# Substitutions in a nanobody directed at a DUF2442 protein

The starting design is a nanobody (VHH) modelled against a DUF2442 domain-containing protein from Comamonadaceae, with CDR3 supplying most of the interface. All structures and binding effects described here are computed, not measured.

Target sequence: MTAGQSTITAVTALADGVLQLTFADGETVRVDVKPIIGRHPTLRELADPAVFSRAAVGEWGGTVTWGADALELAADNLRARAAQ

Starting nanobody: QVQLQESGGGLVQAGGSLRLSCAASGSISSIKDMGWYRQAPGKQRELVAHSTSDGRTYYADSVKGRFTISRDNAKNTVYLQMNSLKPEDTAVYYCNALVIIRPGRNKDYWGQGTQVTVSS

Predicted complex (target, then binder):
């Protein structure tokens, strides 16, 4: 977690397309991913609450993953969005 | 680390043409879904043109037949060719893209915007 990357240690899928993310430095944020999902057909399956609720910490804490190919979002990108 | 930078905006007379570019820099593998959006003063940002990862394109009705979205994957660059420009096309134009660093790792980015001004 020391390589200047945002490393996720926990993720919770909340209602209405919101993720709660905890990072290795202890910071916890909430990010609304509905706009990202809406802009990108590659991510359309994430609009289904049954799919979205399966959010998990991805490889090395570098992503949030929903298990299937192409259904991961990068941790640093999500962190930057939460700061806005 | 990844940045999207628009260029090609400027002042042009009605009937003229401009070609906007959006270059992705940083360590990326490819650009998946992308779109060009615009925002005129006092208005909400609106979708102008979209290119999906599976090759489909969409254009707002107001620009159909005049604007063409395209891409150059070797340069990680996407384009908007704007022909027959009208004063109502005046806006800041933004690109938005879903990019891949490596398989499965998706990132959503916006560019900083480039001004297009069409004089009557």
């Amino acid at each position: 977690m020391t390589a200047g990357q945002s490393t996720i240690t926990a993720v919770t899928a909340l209602a209405d397309g919101v993720l709660q993310l905890t990072f290795a430095d202890g910071e916890t944020v909430r990010v609304d991913v509905k706009p990202i999902i809406g802009r990108h057909p590659t991510l359309r399956e994430l609009a289904d609450p049954a799919v979205f609720s399966r959010a998990a910490v991805g490889e090395w804490g570098g992503t949030v993953t929903w298990g299937a190919d192409a259904l991961e979002l990068a941790a640093d990108n999500l962190r930057a969005r939460a700061a806005q | 680390q990844v940045q999207l930078q628009e260029s090609g905006g400027g002042l042009v007379q009605a009937g003229g043409s401009l070609r906007l570019s959006c270059a992705a820099s940083g360590s990326i593998s490819s650009i998946k879904d992308m779109g060009w959006y615009r925002q005129a003063p006092g208005k909400q940002r609106e979708l102008v043109a979209h290119s999906t990862s599976d090759g489909r394109t969409y254009y707002a009705d107001s620009v159909k037949g005049r604007f063409t979205i395209s891409r150059d994957n070797a340069k990680n660059t996407v384009y908007l060719q704007m022909n027959s420009l009208k004063p109502e096309d005046t806006a800041v134009y933004y690109c938005n893209a879903l990019v891949i660093i490596r398989p499965g790792r998706n990132k959503d980015y916006w560019g900083q915007g480039t001004q297009v001004t069409v004089s009557s």

Numbering runs sequentially along each chain and follows no antibody scheme. The nanobody's CDR1, CDR2 and CDR3 converge on target residues R39 to L43, where a helix gives way to a loop. CDR3 also pairs with the target strand carrying E72 and A74, and reaches helical D76 and N77. Each design below is compared with its parent, the best design up to that point.

## 1. G104D

Replacing G104 in CDR3 with aspartate gives a poorer predicted binder. The glycine only grazes target E72, and the variant has no reliable pose. So marginal a contact does not explain the result.

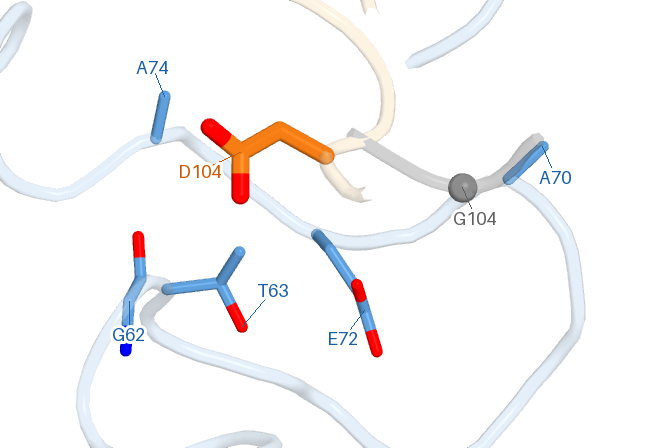
G104D laid onto the parent's pose near target A70 and E72, with the old side chain gray, the new one orange and target residues blue. Throughout, dashed lines are the polar contacts of just the one model drawn; some don't hold up in repeat predictions, and the text doesn't count them.

## 2. H50Y

With H50Y in CDR2, predicted binding is reduced. The histidine hydrogen-bonds to the backbone of target R39 and rests against P41. Tyrosine yields no dependable placement, perhaps because its longer side chain puts the polar group beyond the position that bond requires.

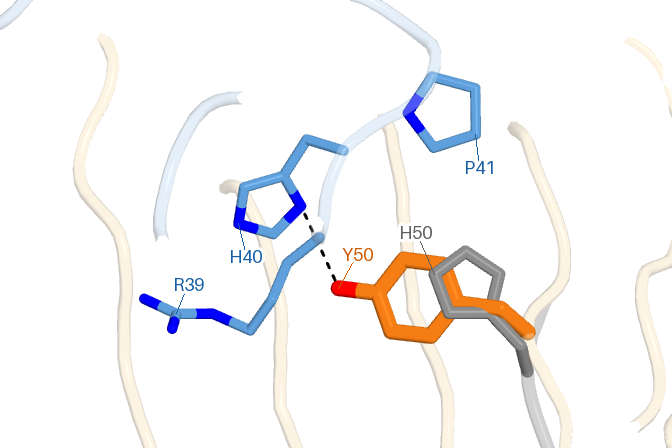
H50Y beside target R39, H40 and P41.

## 3. L98Q and D108L

Together, L98Q and D108L in CDR3 are predicted to be strongly deleterious. L98 lies against target H40, T42 and L43. D108 forms a salt bridge with R39, hydrogen-bonds to H40, contacts I36 and bonds to N77 through its own backbone. The pair makes a nonpolar contact polar and removes a charged one, but the model is too uncertain to apportion the loss.

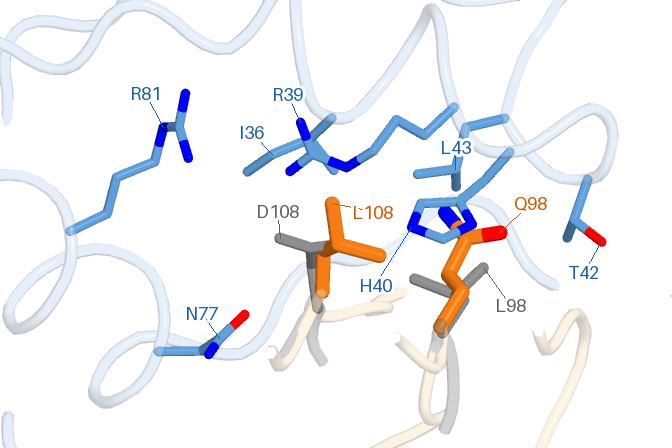
L98Q and D108L laid onto the parent's pose near target I36, R39, H40 and L43.

## 4. N96R

The CDR3 substitution N96R is expected to give a much weaker binder. N96 hydrogen-bonds to target R39 and H40 and sits against R39. The variant cannot be placed with confidence; arginine plausibly crowds this site while bringing positive charge next to R39.

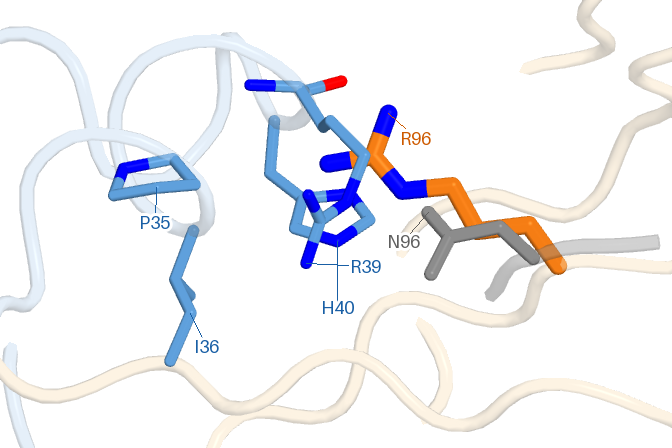
N96R laid onto the parent's pose near target R39 and H40.

## 5. D108S

The predicted effect of D108S is negative. Serine is polar, but it is short and uncharged and cannot reproduce the salt bridge to target R39. Although the new contacts are uncertain, the result suggests that the carboxylate matters.

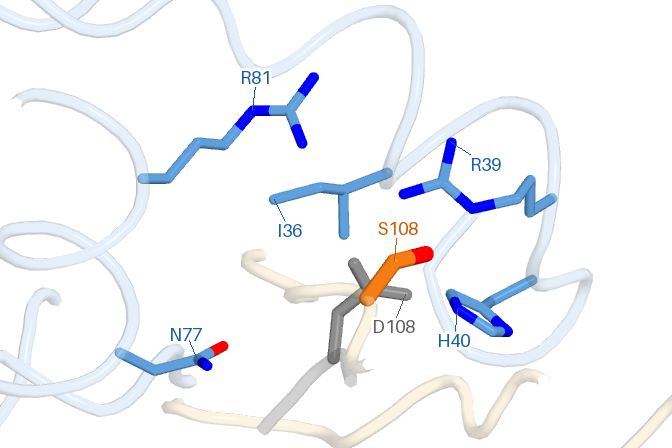
D108S laid onto the parent's pose near target R39, H40 and N77.

## 6. L98N

L98N makes a poorer predicted binder. Asparagine approaches leucine in size but presents an amide to target H40, T42 and L43, and no trustworthy pose emerges. The likely cost is lost nonpolar packing, which may also apply to the glutamine of design 3.

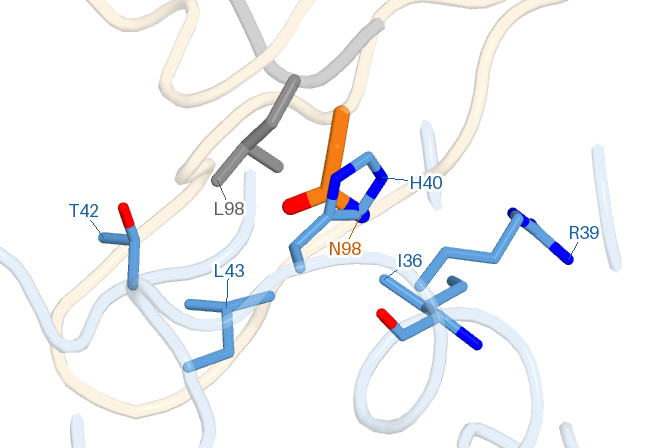
L98N laid onto the parent's pose near target H40, T42 and L43.

## 7. K107P

Predicted binding is reduced by K107P in CDR3. The lysine extends over target A74 and N77 and forms a salt bridge with D76. Proline, whose placement is unresolved, lacks that reach and could also strain the backbone beside the strand pairing made by nanobody N106.

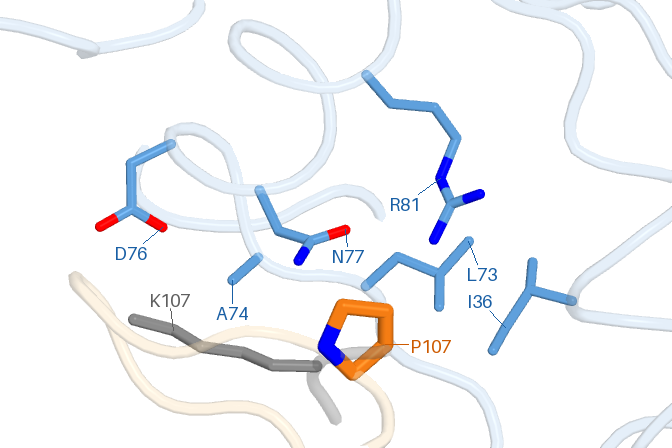
K107P beside target A74, D76 and N77.

## 8. N106D

N106D in CDR3 is predicted to be deleterious. The asparagine side chain hydrogen-bonds to the backbone of target A70 and E72, while its main chain pairs with E72 and A74. The variant's pose is uncertain, but aspartate cannot donate side-chain hydrogen bonds and would bring negative charge close to E72.

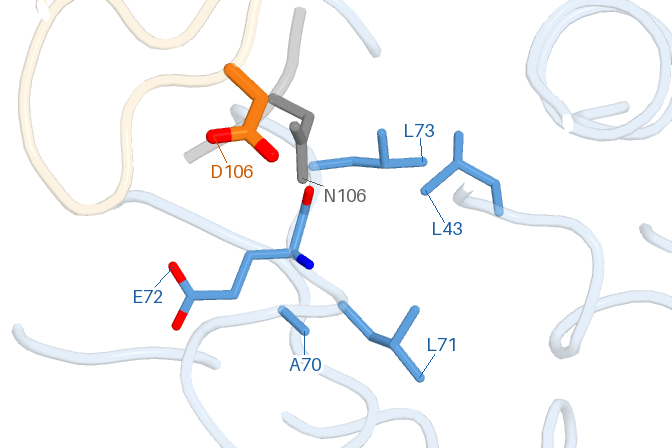
N106D beside target A70, E72 and L73.

## 9. A97I

The design carrying A97I in CDR3 is expected to be a weaker binder. Alanine makes only a glancing contact with target H40, and isoleucine leaves no convincing pose. Its branched bulk may disturb the neighbouring nanobody residues N96 and L98.

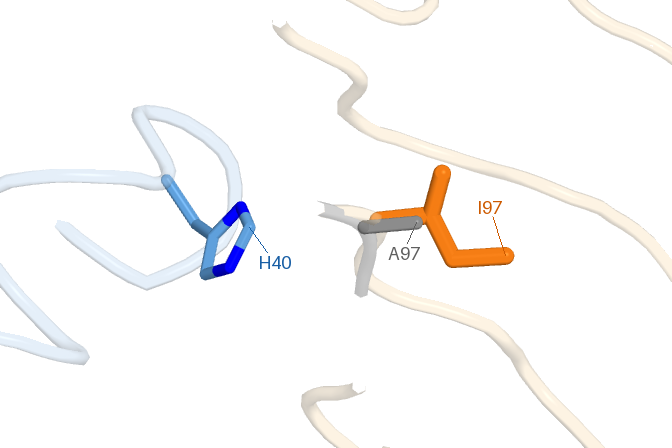
A97I beside target H40.

## 10. G104A

For G104A, the predicted effect is negative. Adding just a methyl group near target E72 leaves the complex poorly defined. Since a neutral side chain is also unfavourable here, charge alone is unlikely to explain design 1; this parent's loop may prefer glycine's flexibility.

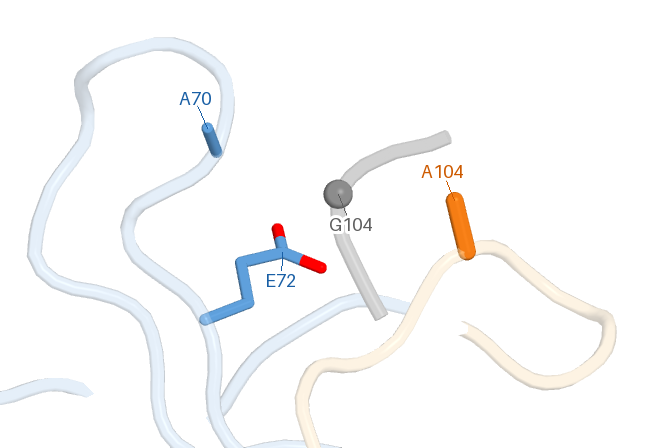
G104A laid onto the parent's pose near target A70 and E72.

## 11. G104Q and R105Y

Combining G104Q and R105Y in CDR3 produces a poorer predicted binder. In the parent, G104 brushes target E72, and R105 lies across G62, T63 and A74. A rigid ring may fit that surface less well than arginine, but without a credible pose or separate variants, neither substitution can be blamed.

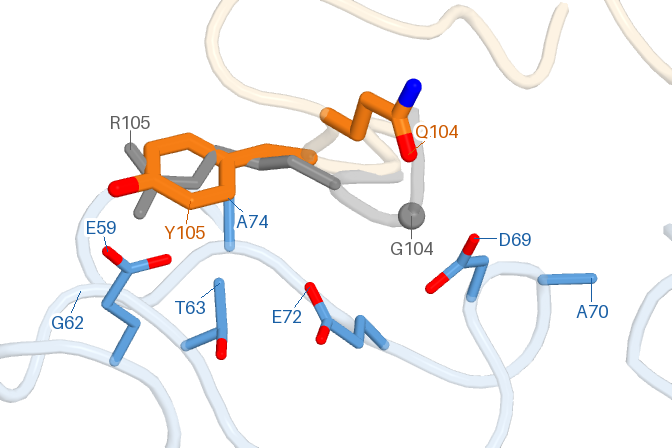
G104Q and R105Y near target G62, T63, E72 and A74.

## 12. D33E and K107D

With D33E in CDR1 and K107D in CDR3, predicted binding is reduced. D33 contacts target H40 and P41 and hydrogen-bonds to both the backbone and side chain of T42. Glutamate may overshoot those partners, while aspartate at 107 would face target D76 with a like charge. The pose is unresolved, and either could be responsible.

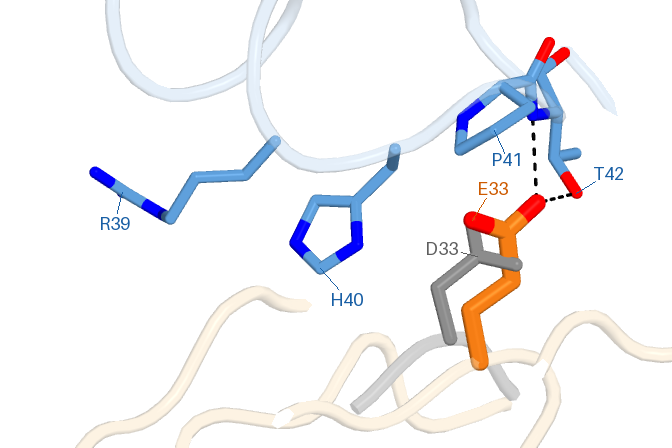
D33E beside target H40, P41 and T42.

## 13. R56D

R56D in CDR2 is predicted to be beneficial, and this design becomes the parent. Neither residue holds a persistent target contact, and elsewhere nanobody N96 loses its packing against target R39. The contacts do not explain the gain, though a longer-range attraction to basic target residues such as R44 is possible.

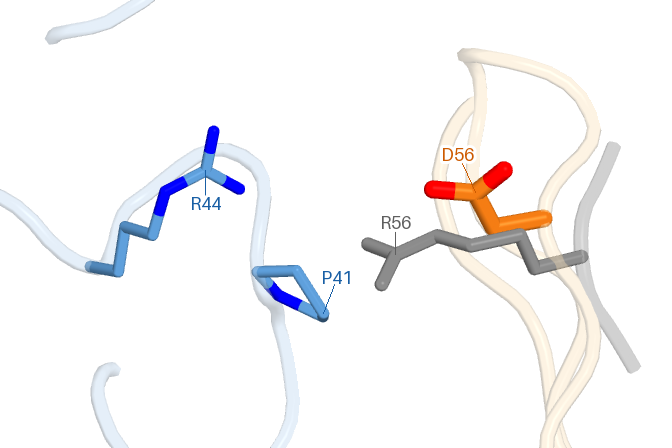
R56D with target P41 and R44.

## 14. K107Y

Adding K107Y gives a better predicted binder, which is carried forward. Tyrosine keeps the contacts with target A74 and N77 and trades the salt bridge to D76 for packing and a hydrogen bond. Elsewhere, nanobody R105 gains contact with T63 relative to the parent, and N106 loses a bond to the backbone of D69. Positive charge thus appears dispensable at 107 if a ring covers the surface and retains a polar link.

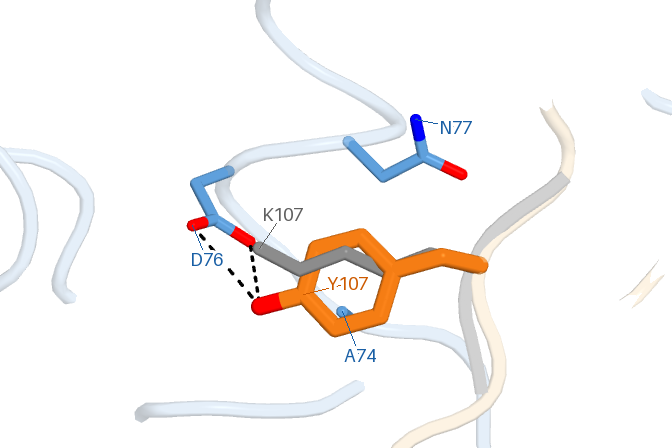
K107Y beside target A74, D76 and N77.

## 15. Y107V

Y107V is expected to make a far weaker binder. Valine is too short to match the ring's coverage of target A74, D76 and N77, and has no hydroxyl to offer D76. No reliable pose is obtained, but the series suggests that this position needs length and a hydrogen-bond donor, which lysine and tyrosine share.

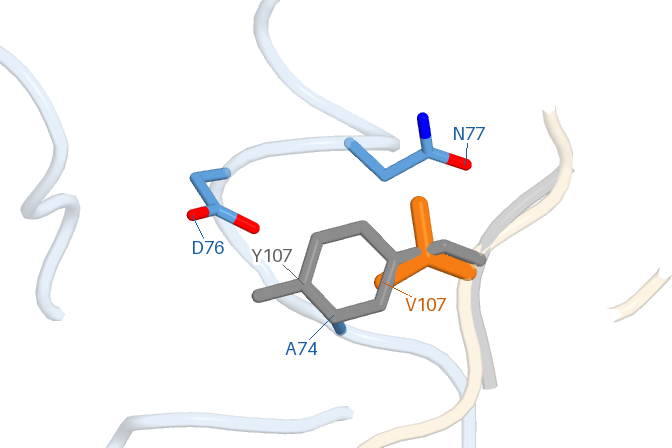
Y107V beside target A74, D76 and N77.

## 16. T52D and G104D

When T52D in CDR2 is combined with G104D, predicted binding is improved, and both are retained. D52 rests against target P41 as threonine did. In this parent G104 grazes target T63 and E72, whereas D104 grazes only E72. These small differences do not account for the gain, and neither substitution can take the credit. G104D alone is unfavourable in design 1, so its effect may depend on the background or be outweighed by T52D.

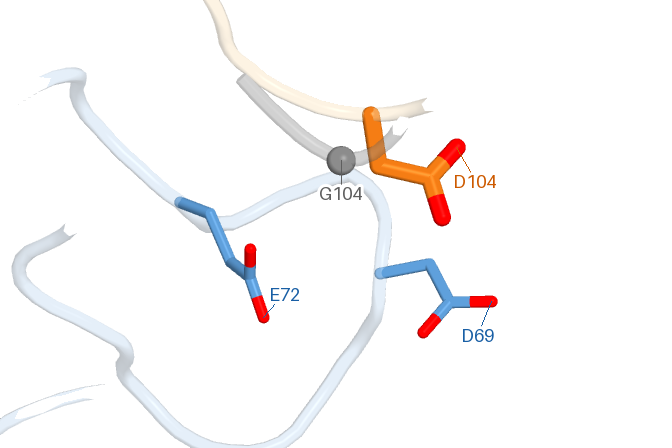
G104D near target D69 and E72.

## 17. D33G

The predicted effect of D33G is strongly negative, so the parent stands. Glycine removes the side chain that contacts target H40 and P41 and hydrogen-bonds to T42, and the complex is no longer confidently placed. This single substitution points to D33 as an anchor on the target loop.

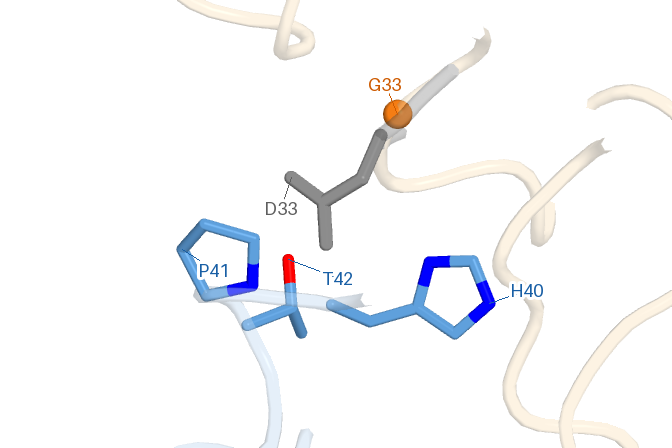
D33G laid onto the parent's pose near target H40, P41 and T42.

## The final design and the target's preferences

Design 16 is the best overall. It carries T52D, R56D, G104D and K107Y, has a confidently modelled interface and is a much better predicted binder than the starting nanobody.

Final nanobody: QVQLQESGGGLVQAGGSLRLSCAASGSISSIKDMGWYRQAPGKQRELVAHSDSDGDTYYADSVKGRFTISRDNAKNTVYLQMNSLKPEDTAVYYCNALVIIRPDRNYDYWGQGTQVTVSS

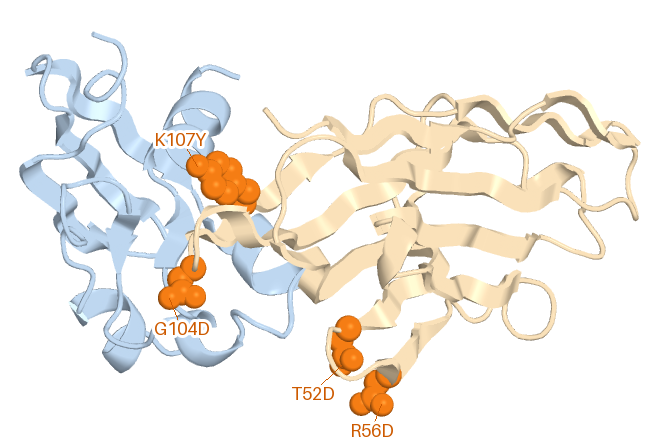
The final complex, with the target pale blue, the nanobody pale orange and the side chains that differ from the start as orange spheres.

Around target R39 to L43, the predictions favour closely fitted polar groups: nanobody D33 for T42, H50 for the backbone of R39, and N96 and D108 for R39 and H40. Nonpolar L98 covers H40, T42 and L43, while framework Y37 and W110 lie against R39.

Along the target strand, they favour keeping N106, with its amide and backbone pairing, next to R105. At 107 they favour a long side chain that spans A74 and N77 and donates a hydrogen bond to D76, with tyrosine preferred to lysine. Aspartate is favoured at 56 despite making no lasting contact, whereas the aspartates at 52 and 104 are supported only as a pair.

The predictions argue against removing the carboxylate at 33 or 108, adding bulk at 50, 96 or 97, making 98 polar, making 106 acidic, or placing proline or valine at 107.